Tuning an antibody against a WYL domain-containing protein from Brevibacillus

The surface this antibody covers is a patchwork of strand edges and loops, with one side of a helix at its rim. It mixes arginines, glutamates and prolines, so charge, polarity and flat packing all have a part to play. The target is a WYL domain-containing protein from Brevibacillus, and the sequence shown may be only one domain of it. All structures and binding outcomes here are computed predictions of interface quality; no experiment stands behind them.

Target: MKYRCAPRVHVRVRDMFDPQTIETAPNGEMTVRTTMADDEWLTGMLLSYGDSVQVLAPDFIRQRIADTAKKMLACYETDQKR
Starting antibody, heavy chain then light chain: VH: EVQLVESGGGLVQPGGSLRLSCAASGFTFSSYPMNWVRQAPGKGLEWVSYIEYDGSNTYYADSVKGRFTISRDNAKNSLYLQMNSLRAEDTAVYYCARTLPPGEEDGINGGFDYWGQGTLVTVSS VL: DIVMTQSPLSLPVTPGEPASISCRSSQSLLRSFGYTFLDWYLQKPGQSPQLLIYLASNRASGVPDRFSGSGSGTDFTLKISRVEAEDVGVYYCMQITDTVTFGQGTRLEIK

A model of the two together, with the target as the first chain:
């Protein structure tokens, strides 16, 4: 799994992840590469960063994050039956 | 005043080796990523290599991978380029260049804001 | 690699007139979180390159406001609102990702 971190979380990511999993490109972009089990913990961890982390690979994880974000937004837009 | 001064260029035969140095002054060298960029005579700019401020990550152009090694000594405010297995196409002026570190609101590196005067490397029989 | 293509390659200009230089990338330079990693550099005759514009549109420190950068995606433009004699030299666009690629250069000359 590969994801890119926004500048505002660079310090948190360096504190939280093994330095060997972190790569900083010549333009300053921080990418994390990990092998993680595909489970609810993974999805929850990625979502905890909000819009400060973008999943780059694999595509099915990218799609799952996008679909979950749509569902989360819908929880707040459809309020008629509270 | 920020200064970058390259040295170690010269004439070398194909297959030979050469080590370039870049002496930095007027800024906190250990806070800045550094680059080597070269320019063949009468030609455009070609990026060669990049090194992080602490040396933790290095990157190379495909044309020099496996032959060139970038390094730095932050205690001596110096950047190095070890060039092995030199070829005629490596003939160029070699510049060291500083990457502008991110601003307060941005964690992304800027462009190459200061460049040295360059040192000429000629690879010829 | 990402190919950077500049036009024109030669640009004769009368002092006081505007100038425009185009740069096109073979791939989009728009990255995560909205960053666009495109720089412009000037190499004056006999000098080392100097940074003009970074992140497509940000003017480097000490660069006159007659210089401006614009564009996104694959198409980028450097504009000089009023060319001065000191602006003579070769202009390069540059992309930076995990590799770095320069355009071939645009030579600006006073006619």
């Amino acid at each position: 799994m590969k994801y890119r971190c926004a500048p505002r979380v660079h310090v948190r990511v360096r504190d939280m992840f093994d330095p060997q999993t972190i790569e900083t490109a010549p333009n300053g972009e921080m990418t994390v590469r990990t092998t993680m089990a595909d489970d609810e913990w993974l999805t929850g961890m990625l979502l905890s960063y909000g819009d400060s982390v973008q999943v780059l690979a694999p595509d099915f994880i990218r799609q799952r994050i996008a679909d979950t974000a749509k569902k989360m937004l819908a929880c707040y837009e459809t309020d008629q039956k509270r | 005043e920020v200064q970058l001064v390259e040295s170690g260029g010269g004439l070398v035969q194909p297959g030979g080796s050469l080590r370039l140095s870049c002496a930095a002054s007027g800024f906190t060298f250990s806070s800045y990523p550094m680059n080597w960029v070269r320019q063949a005579p009468g030609k455009g700019l070609e990026w060669v290599s990049y090194i992080e401020y602490d040396g933790s990550n290095t990157y190379y152009a495909d044309s020099v991978k496996g032959r060139f090694t970038i390094s730095r000594d932050n205690a001596k405010n110096s950047l190095y380029l070890q060039m092995n297995s030199l070829r005629a196409e490596d003939t160029a002026v070699y510049y060291c260049a500083r990457t502008l570190p991110p601003g307060e609101e941005d964690g992304i590196n800027g462009g190459f804001d200061y460049w040295g005067q360059g040192t000429l490397v000629t690879v010829s029989s | 690699d990402i190919v950077m293509t500049q036009s024109p390659l030669s640009l004769p200009v009368t002092p006081g007139e505007p100038a425009s230089i185009s740069c096109r990338s073979s791939q989009s330079l728009l990255r995560s979180f909205g960053y666009t990693f495109l720089d412009w550099y000037l190499q004056k005759p006999g000098q080392s390159p100097q940074l003009l514009i970074y992140l497509a549109s940000n003017r480097a420190s000490g660069v006159p406001d007659r210089f401006s950068g614009s564009g996104s995606g694959t198409d980028f433009t450097l504009k000089i609102s009023r060319v001065e004699a000191e602006d003579v030299g070769v202009y390069y666009c540059m992309q930076i990702t995990d590799t770095v690629t320069f355009g071939q250069g645009t030579r600006l000359e006073i006619k």

Residues are numbered sequentially along each chain. In the starting model, heavy-chain Y50 and Y59 lie over the target's T24, A25 and P26, and heavy-chain N109 meets target N27. On the other side, light-chain F33 spreads across target R4, C5, A6, S52, V53 and Q54, while light-chain R31 forms a salt bridge with target E29. Light-chain I96 packs against target P26 and N27. Each round below tests replacements in the parent sequence, the best design so far.

What happens when heavy-chain E52Y and I108T go in together? E52 only grazes target T24 and A25, while I108 packs against target P7 and E29. With both replacements, the antibody is more likely to bind, by the model, and it becomes the parent sequence. Y52 now hydrogen-bonds to target H10 and packs on T24, while T108 keeps just a light touch on P7. Nearby, heavy-chain D54 gains a salt bridge with target R14. Tyrosine's mix of aromatic surface and polar hydroxyl probably suits this spot, though the pair can't be separated.

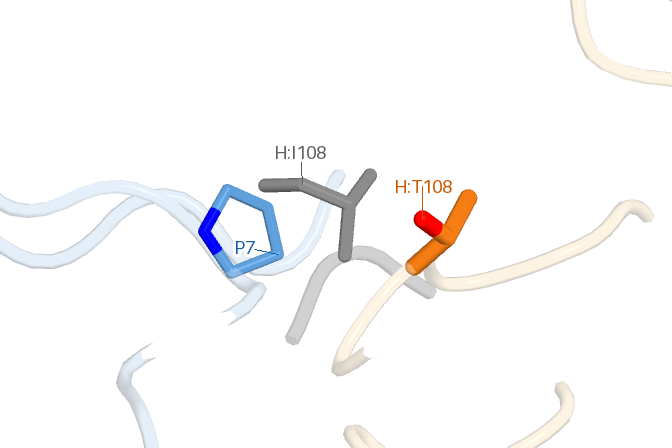
Heavy-chain I108T near target P7, with the old side chain in gray, the new one orange and the target blue; the old binder is laid onto the new pose. Each close-up shows one of several predicted models, with close polar atoms joined by dashes; the text goes by what most predictions agree on, which may be fewer bonds.

Could the third heavy-chain loop gain from D106L and G107R? D106 sits at the fringe of target R8, and G107 has no steady partner. The prediction hardly moves, so the parent sequence stays. Neither new side chain finds a lasting contact, although heavy-chain G103 picks up a backbone pairing with target P7. With so little contact at either position beforehand, there was probably little to lose.

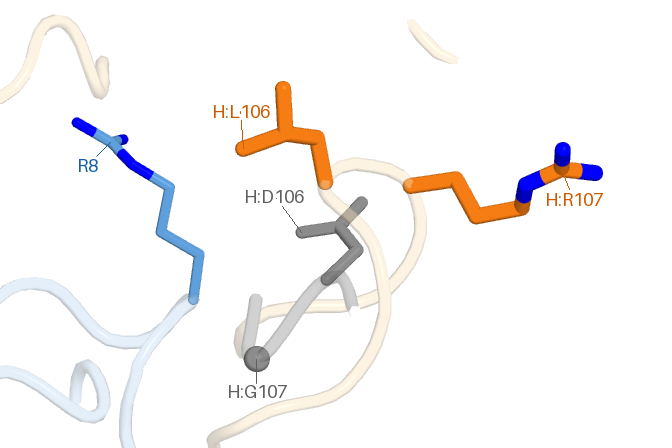
Heavy-chain D106L and G107R near target R8, with the old binder laid onto the new pose.

Does a larger ring help at light-chain F33W, combined with light-chain I96M? F33 covers a broad strip of the target, from R4 to A6 and D51 to Q54, and its backbone hydrogen-bonds to R8. I96 packs on target P26 and N27. The modelled interface deteriorates, and the parent sequence is kept. W33 holds R4, C5 and A6 and reaches E29, but lets go of D51 to Q54; M96 loses P26. Tryptophan's bulk may fit this strip less well, but either replacement could be responsible.

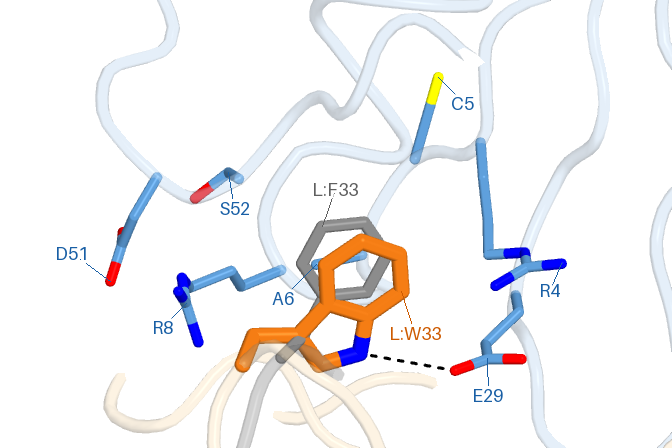
Light-chain F33W with target R4, C5, A6, R8, E29, D51 and S52.

What does light-chain I96M do by itself? I96 again starts out packed against target P26 and N27. This single replacement is also less likely to bind, by the model, and is not carried forward. M96 gains a backbone hydrogen bond to N27 but no longer packs on P26. The lost packing on P26 is a likely reason, and the result means the previous decline need not be blamed on W33.

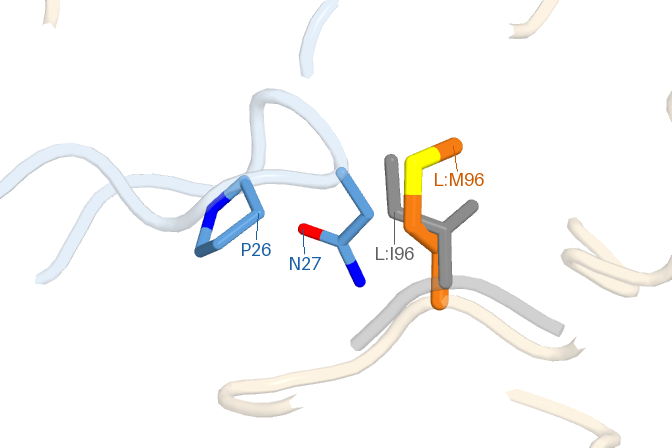
Light-chain I96M beside target P26 and N27.

Can the antibody tolerate heavy-chain N57S with light-chain R31P? N57 packs on target E23 and its side chain hydrogen-bonds to the backbone of T24. R31 pairs with target E29, though it also sits near the like-charged R4. The model sees no real difference, so the parent sequence stands. S57 keeps the bond to T24's backbone, whereas P31 touches nothing steadily. Serine is small but still polar, which may be enough here; losing the salt bridge brings no visible penalty in this pairing.

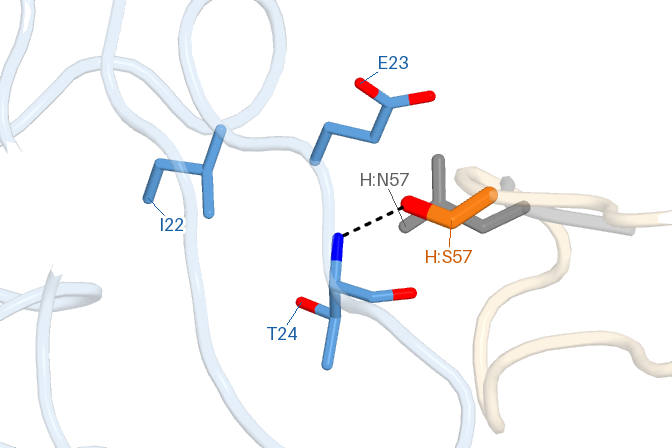
Heavy-chain N57S with target I22, E23 and T24.

Would aromatic rings serve better, as heavy-chain N57Y and light-chain I96F? N57 holds the backbone of target T24, and I96 packs on P26 and N27. Predicted binding falls, and the parent sequence remains. Y57 packs on E23 and T24 but shifts its hydrogen bond to the backbone of I22. F96 keeps N27 and loses P26, just as M96 did. That repeated loss may matter, though Y57 could share the blame.

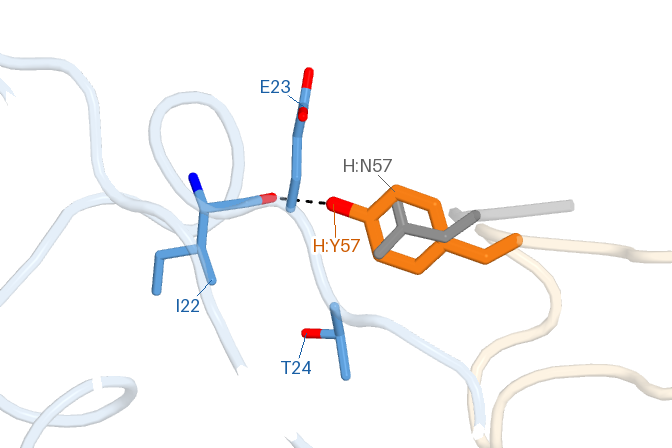
Heavy-chain N57Y with target I22, E23 and T24.

Does it matter if light-chain D98 becomes methionine, D98M? The aspartate merely brushes target P26. The outcome is about level with the parent sequence, which is retained. M98 now packs on target A25, and heavy-chain P102 gains a backbone hydrogen bond to H10 and packing on G28. Why these additions bring no predicted benefit is not clear from the contacts.

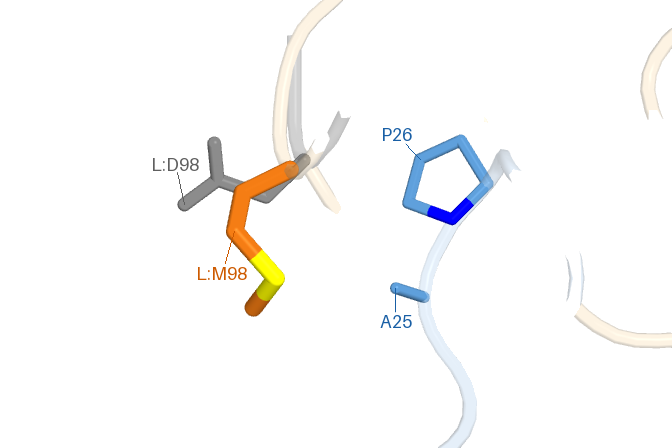
Light-chain D98M near target A25 and P26.

How much depends on the ring at heavy-chain Y50, tested as Y50L with light-chain T97G? Y50 packs on target A25 and P26; T97 lightly touches A25, P26 and N27. The modelled interface deteriorates, leaving the parent sequence in place. L50 keeps P26 but not A25, while G97 touches the same residues as before. Heavy-chain N57 also loses its contacts with E23 and T24. Leucine offers less surface than tyrosine, which may explain part of the drop.

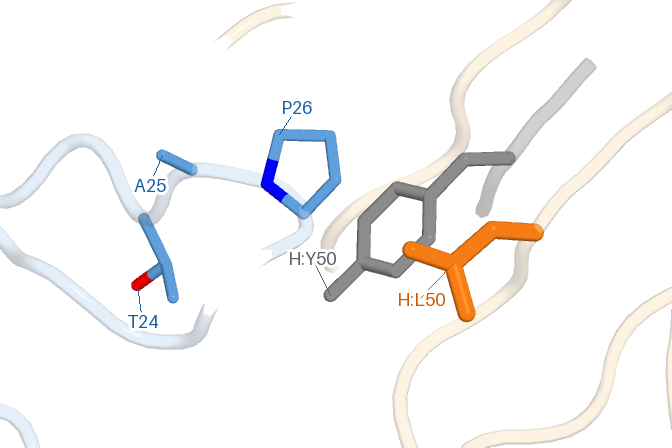
Heavy-chain Y50L with target T24, A25 and P26.

Can heavy-chain position 57 turn greasy, as N57V, while heavy-chain E104L is also made? N57 bonds to the backbone of target T24, and E104 packs on V11. Together, the replacements are less likely to bind, by the model, so they are dropped. V57 only skims T24, and L104 has no steady contact. Valine's side chain can't hydrogen-bond, a plausible cost at this position, but the loss at 104 may count too.

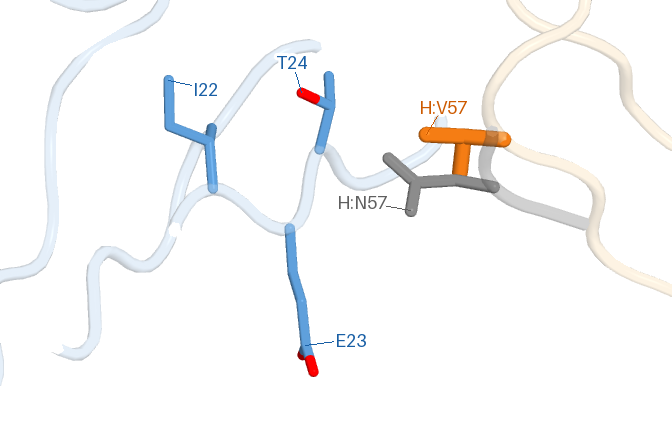
Heavy-chain N57V with target I22, E23 and T24.

Is the hydroxyl of light-chain Y35 needed, as probed by Y35L alongside light-chain D98T? Y35 packs on target P7 and its side chain hydrogen-bonds to the backbone of R8; D98 barely meets P26. The prediction gets worse, and the parent sequence carries on. L35 still packs on P7 but has no polar group to hold R8. T98 makes only faint contact with A25 and P26. The missing hydrogen bond is the more visible change, though not a proven cause.

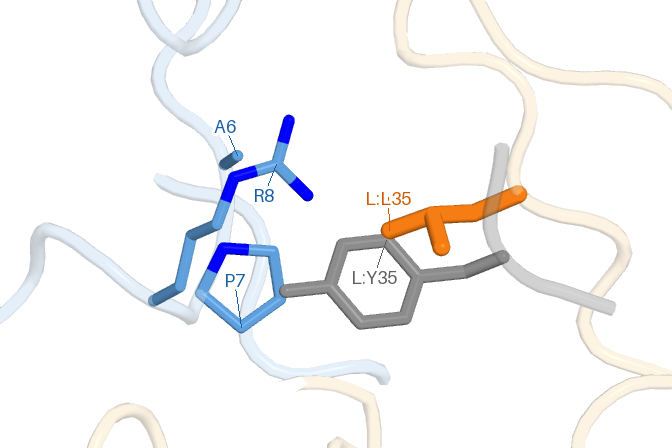
Light-chain Y35L with target A6, P7 and R8.

What if heavy-chain P102 becomes valine, P102V? The proline packs on target H10. This replacement improves the modelled interface and becomes the new parent sequence. Oddly, V102 itself has no steady contact. The gains lie farther along the loop: heavy-chain E105 packs on target V11, D106 packs on R8, and G107 forms a backbone pairing with P7. The opposite charges of D106 and R8 may help, but how V102 brings these changes about is not evident.

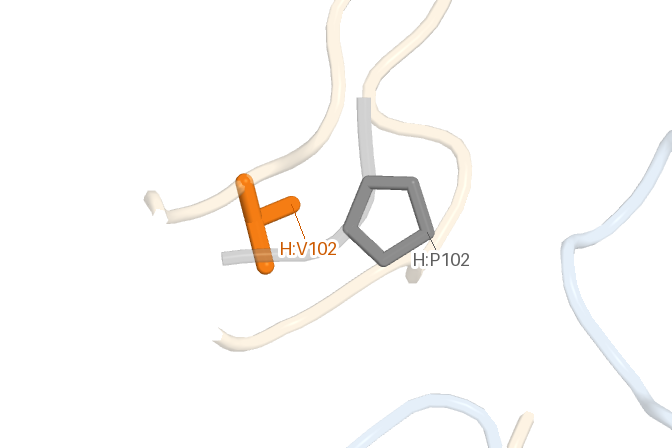
Heavy-chain P102V, with the old binder laid onto the new pose and no target residue near enough to be drawn.

Could two tyrosines add grip, at heavy-chain D106Y and light-chain T97Y? D106 now packs on target R8, and T97 lightly touches A25, P26 and N27. Predicted binding drops sharply, and the parent sequence is kept. Y106 has no steady contact, while Y97 makes a backbone hydrogen bond to N27. The G107 pairing with P7 disappears as well. Removing a negative charge beside R8 is a likely cost, although Y97 may contribute.

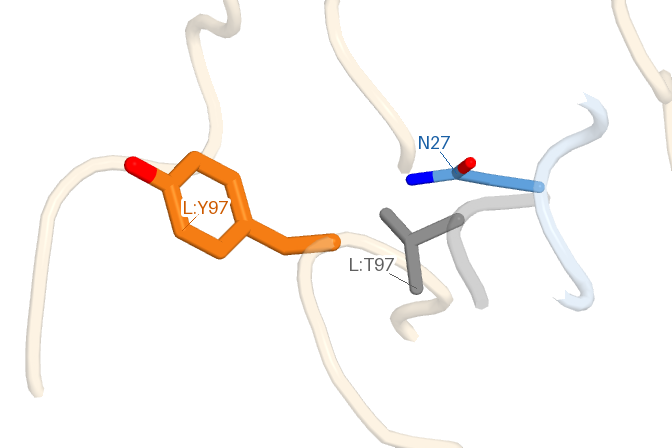
Light-chain T97Y beside target N27.

Where does heavy-chain Y52L lead when joined to light-chain T97M? Y52 hydrogen-bonds to target H10 and packs on T24, and T97 has only slight contacts. By the model, this pair is more likely to bind, and it becomes the parent sequence. L52 stays packed on T24, heavy-chain Y53 takes up the hydrogen bond to H10, and M97 touches the same three residues as T97 did. With H10 served by a neighbor, a nonpolar side chain may be enough at 52, but M97's share is unknown.

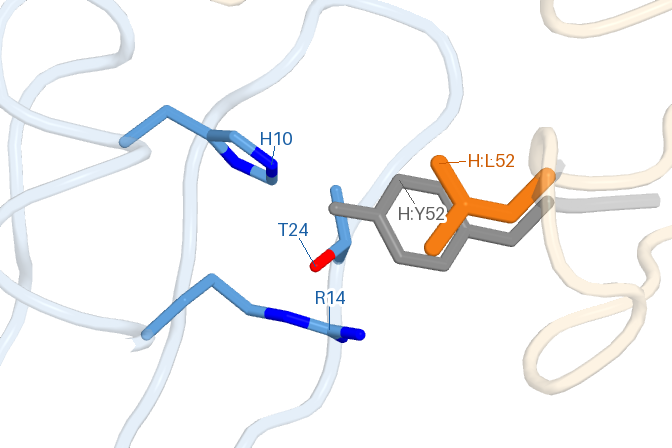
Heavy-chain Y52L with target H10, R14 and T24.

Is an aromatic ring required at light-chain F37, tested by F37L? F37 packs on target N27. The modelled interface deteriorates badly, so the parent sequence holds. L37 still packs on N27, so its own contact doesn't account for the fall. Elsewhere, heavy-chain N57 stops packing on T24, E105 leaves V11 and D106 leaves R8. The smaller, non-aromatic side chain may support the surrounding arrangement less well.

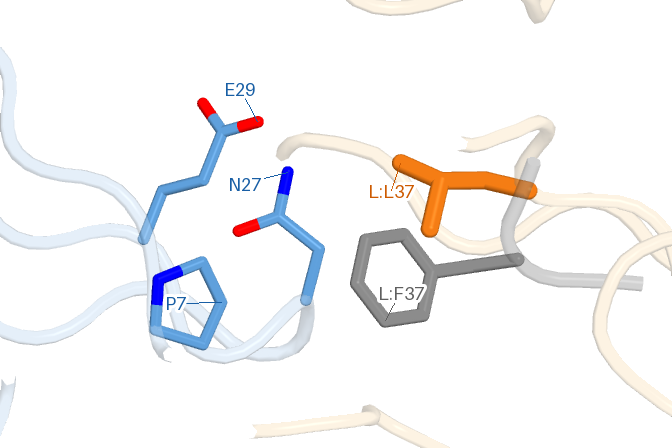
Light-chain F37L with target P7, N27 and E29.

Finally, what follows from heavy-chain Y53F and E105Y? Y53 hydrogen-bonds to and packs on target H10, and E105 packs on V11. The pair is far less likely to bind, by the model, and the parent sequence is unchanged. F53 packs on R14 instead, Y105 finds no steady contact, and light-chain S32 loses its hydrogen bond to R4. Phenylalanine lacks the hydroxyl that could serve H10, a probable part of the loss.

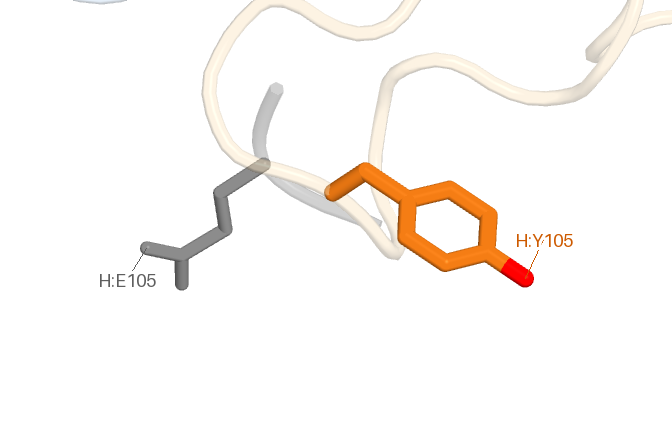
Heavy-chain E105Y, with the old binder laid onto the new pose and no target residue near enough to be drawn.

The best design is therefore the parent sequence from the Y52L and T97M round. It differs from the start by heavy-chain E52L, P102V and I108T and light-chain T97M. It is predicted to bind far better than the starting antibody, with moderate confidence in the modelled interface.

Final antibody, heavy chain then light chain: VH: EVQLVESGGGLVQPGGSLRLSCAASGFTFSSYPMNWVRQAPGKGLEWVSYILYDGSNTYYADSVKGRFTISRDNAKNSLYLQMNSLRAEDTAVYYCARTLPVGEEDGTNGGFDYWGQGTLVTVSS VL: DIVMTQSPLSLPVTPGEPASISCRSSQSLLRSFGYTFLDWYLQKPGQSPQLLIYLASNRASGVPDRFSGSGSGTDFTLKISRVEAEDVGVYYCMQIMDTVTFGQGTRLEIK

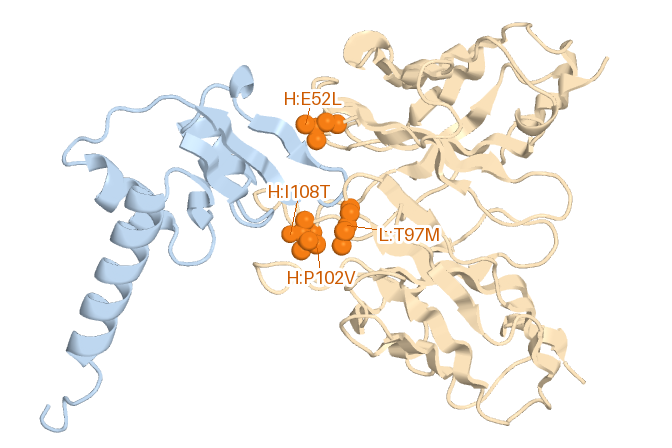
The whole final complex, with the target pale blue, the binder pale orange and the side chains that differ from the start shown as orange spheres.

What, then, does this target want from a binder? Around target T24 to P26, the predictions favor tyrosine at heavy-chain 50 and a small polar side chain at 57, where asparagine and serine both hold the T24 backbone. Valine and tyrosine at 57 appear only in weaker pairs. At 52, tyrosine and then leucine each arrive with an improvement, so that site looks adaptable, provided Y53 can serve H10.

Near the positively charged R8, an acid at heavy-chain 106 looks useful once the loop carries V102; before that change, replacing it made little difference. Valine at 102 is the clearest single gain, even though it touches nothing itself.

On the light chain, the evidence is firmest for keeping F37 aromatic and I96 as isoleucine, since each was tested alone. Y35, which can both pack on P7 and hydrogen-bond to R8, also seems worth keeping, as does F33 with its broad contact, but their tests were mixed with other changes. Position 98 tolerates methionine, and R31 may be less essential than its salt bridge suggests.

The things to avoid, on these predictions, are trading a hydrogen-bonding side chain for a purely greasy one where no neighbor takes over, giving up packing on P26, and assuming that a bigger ring or an extra contact must help.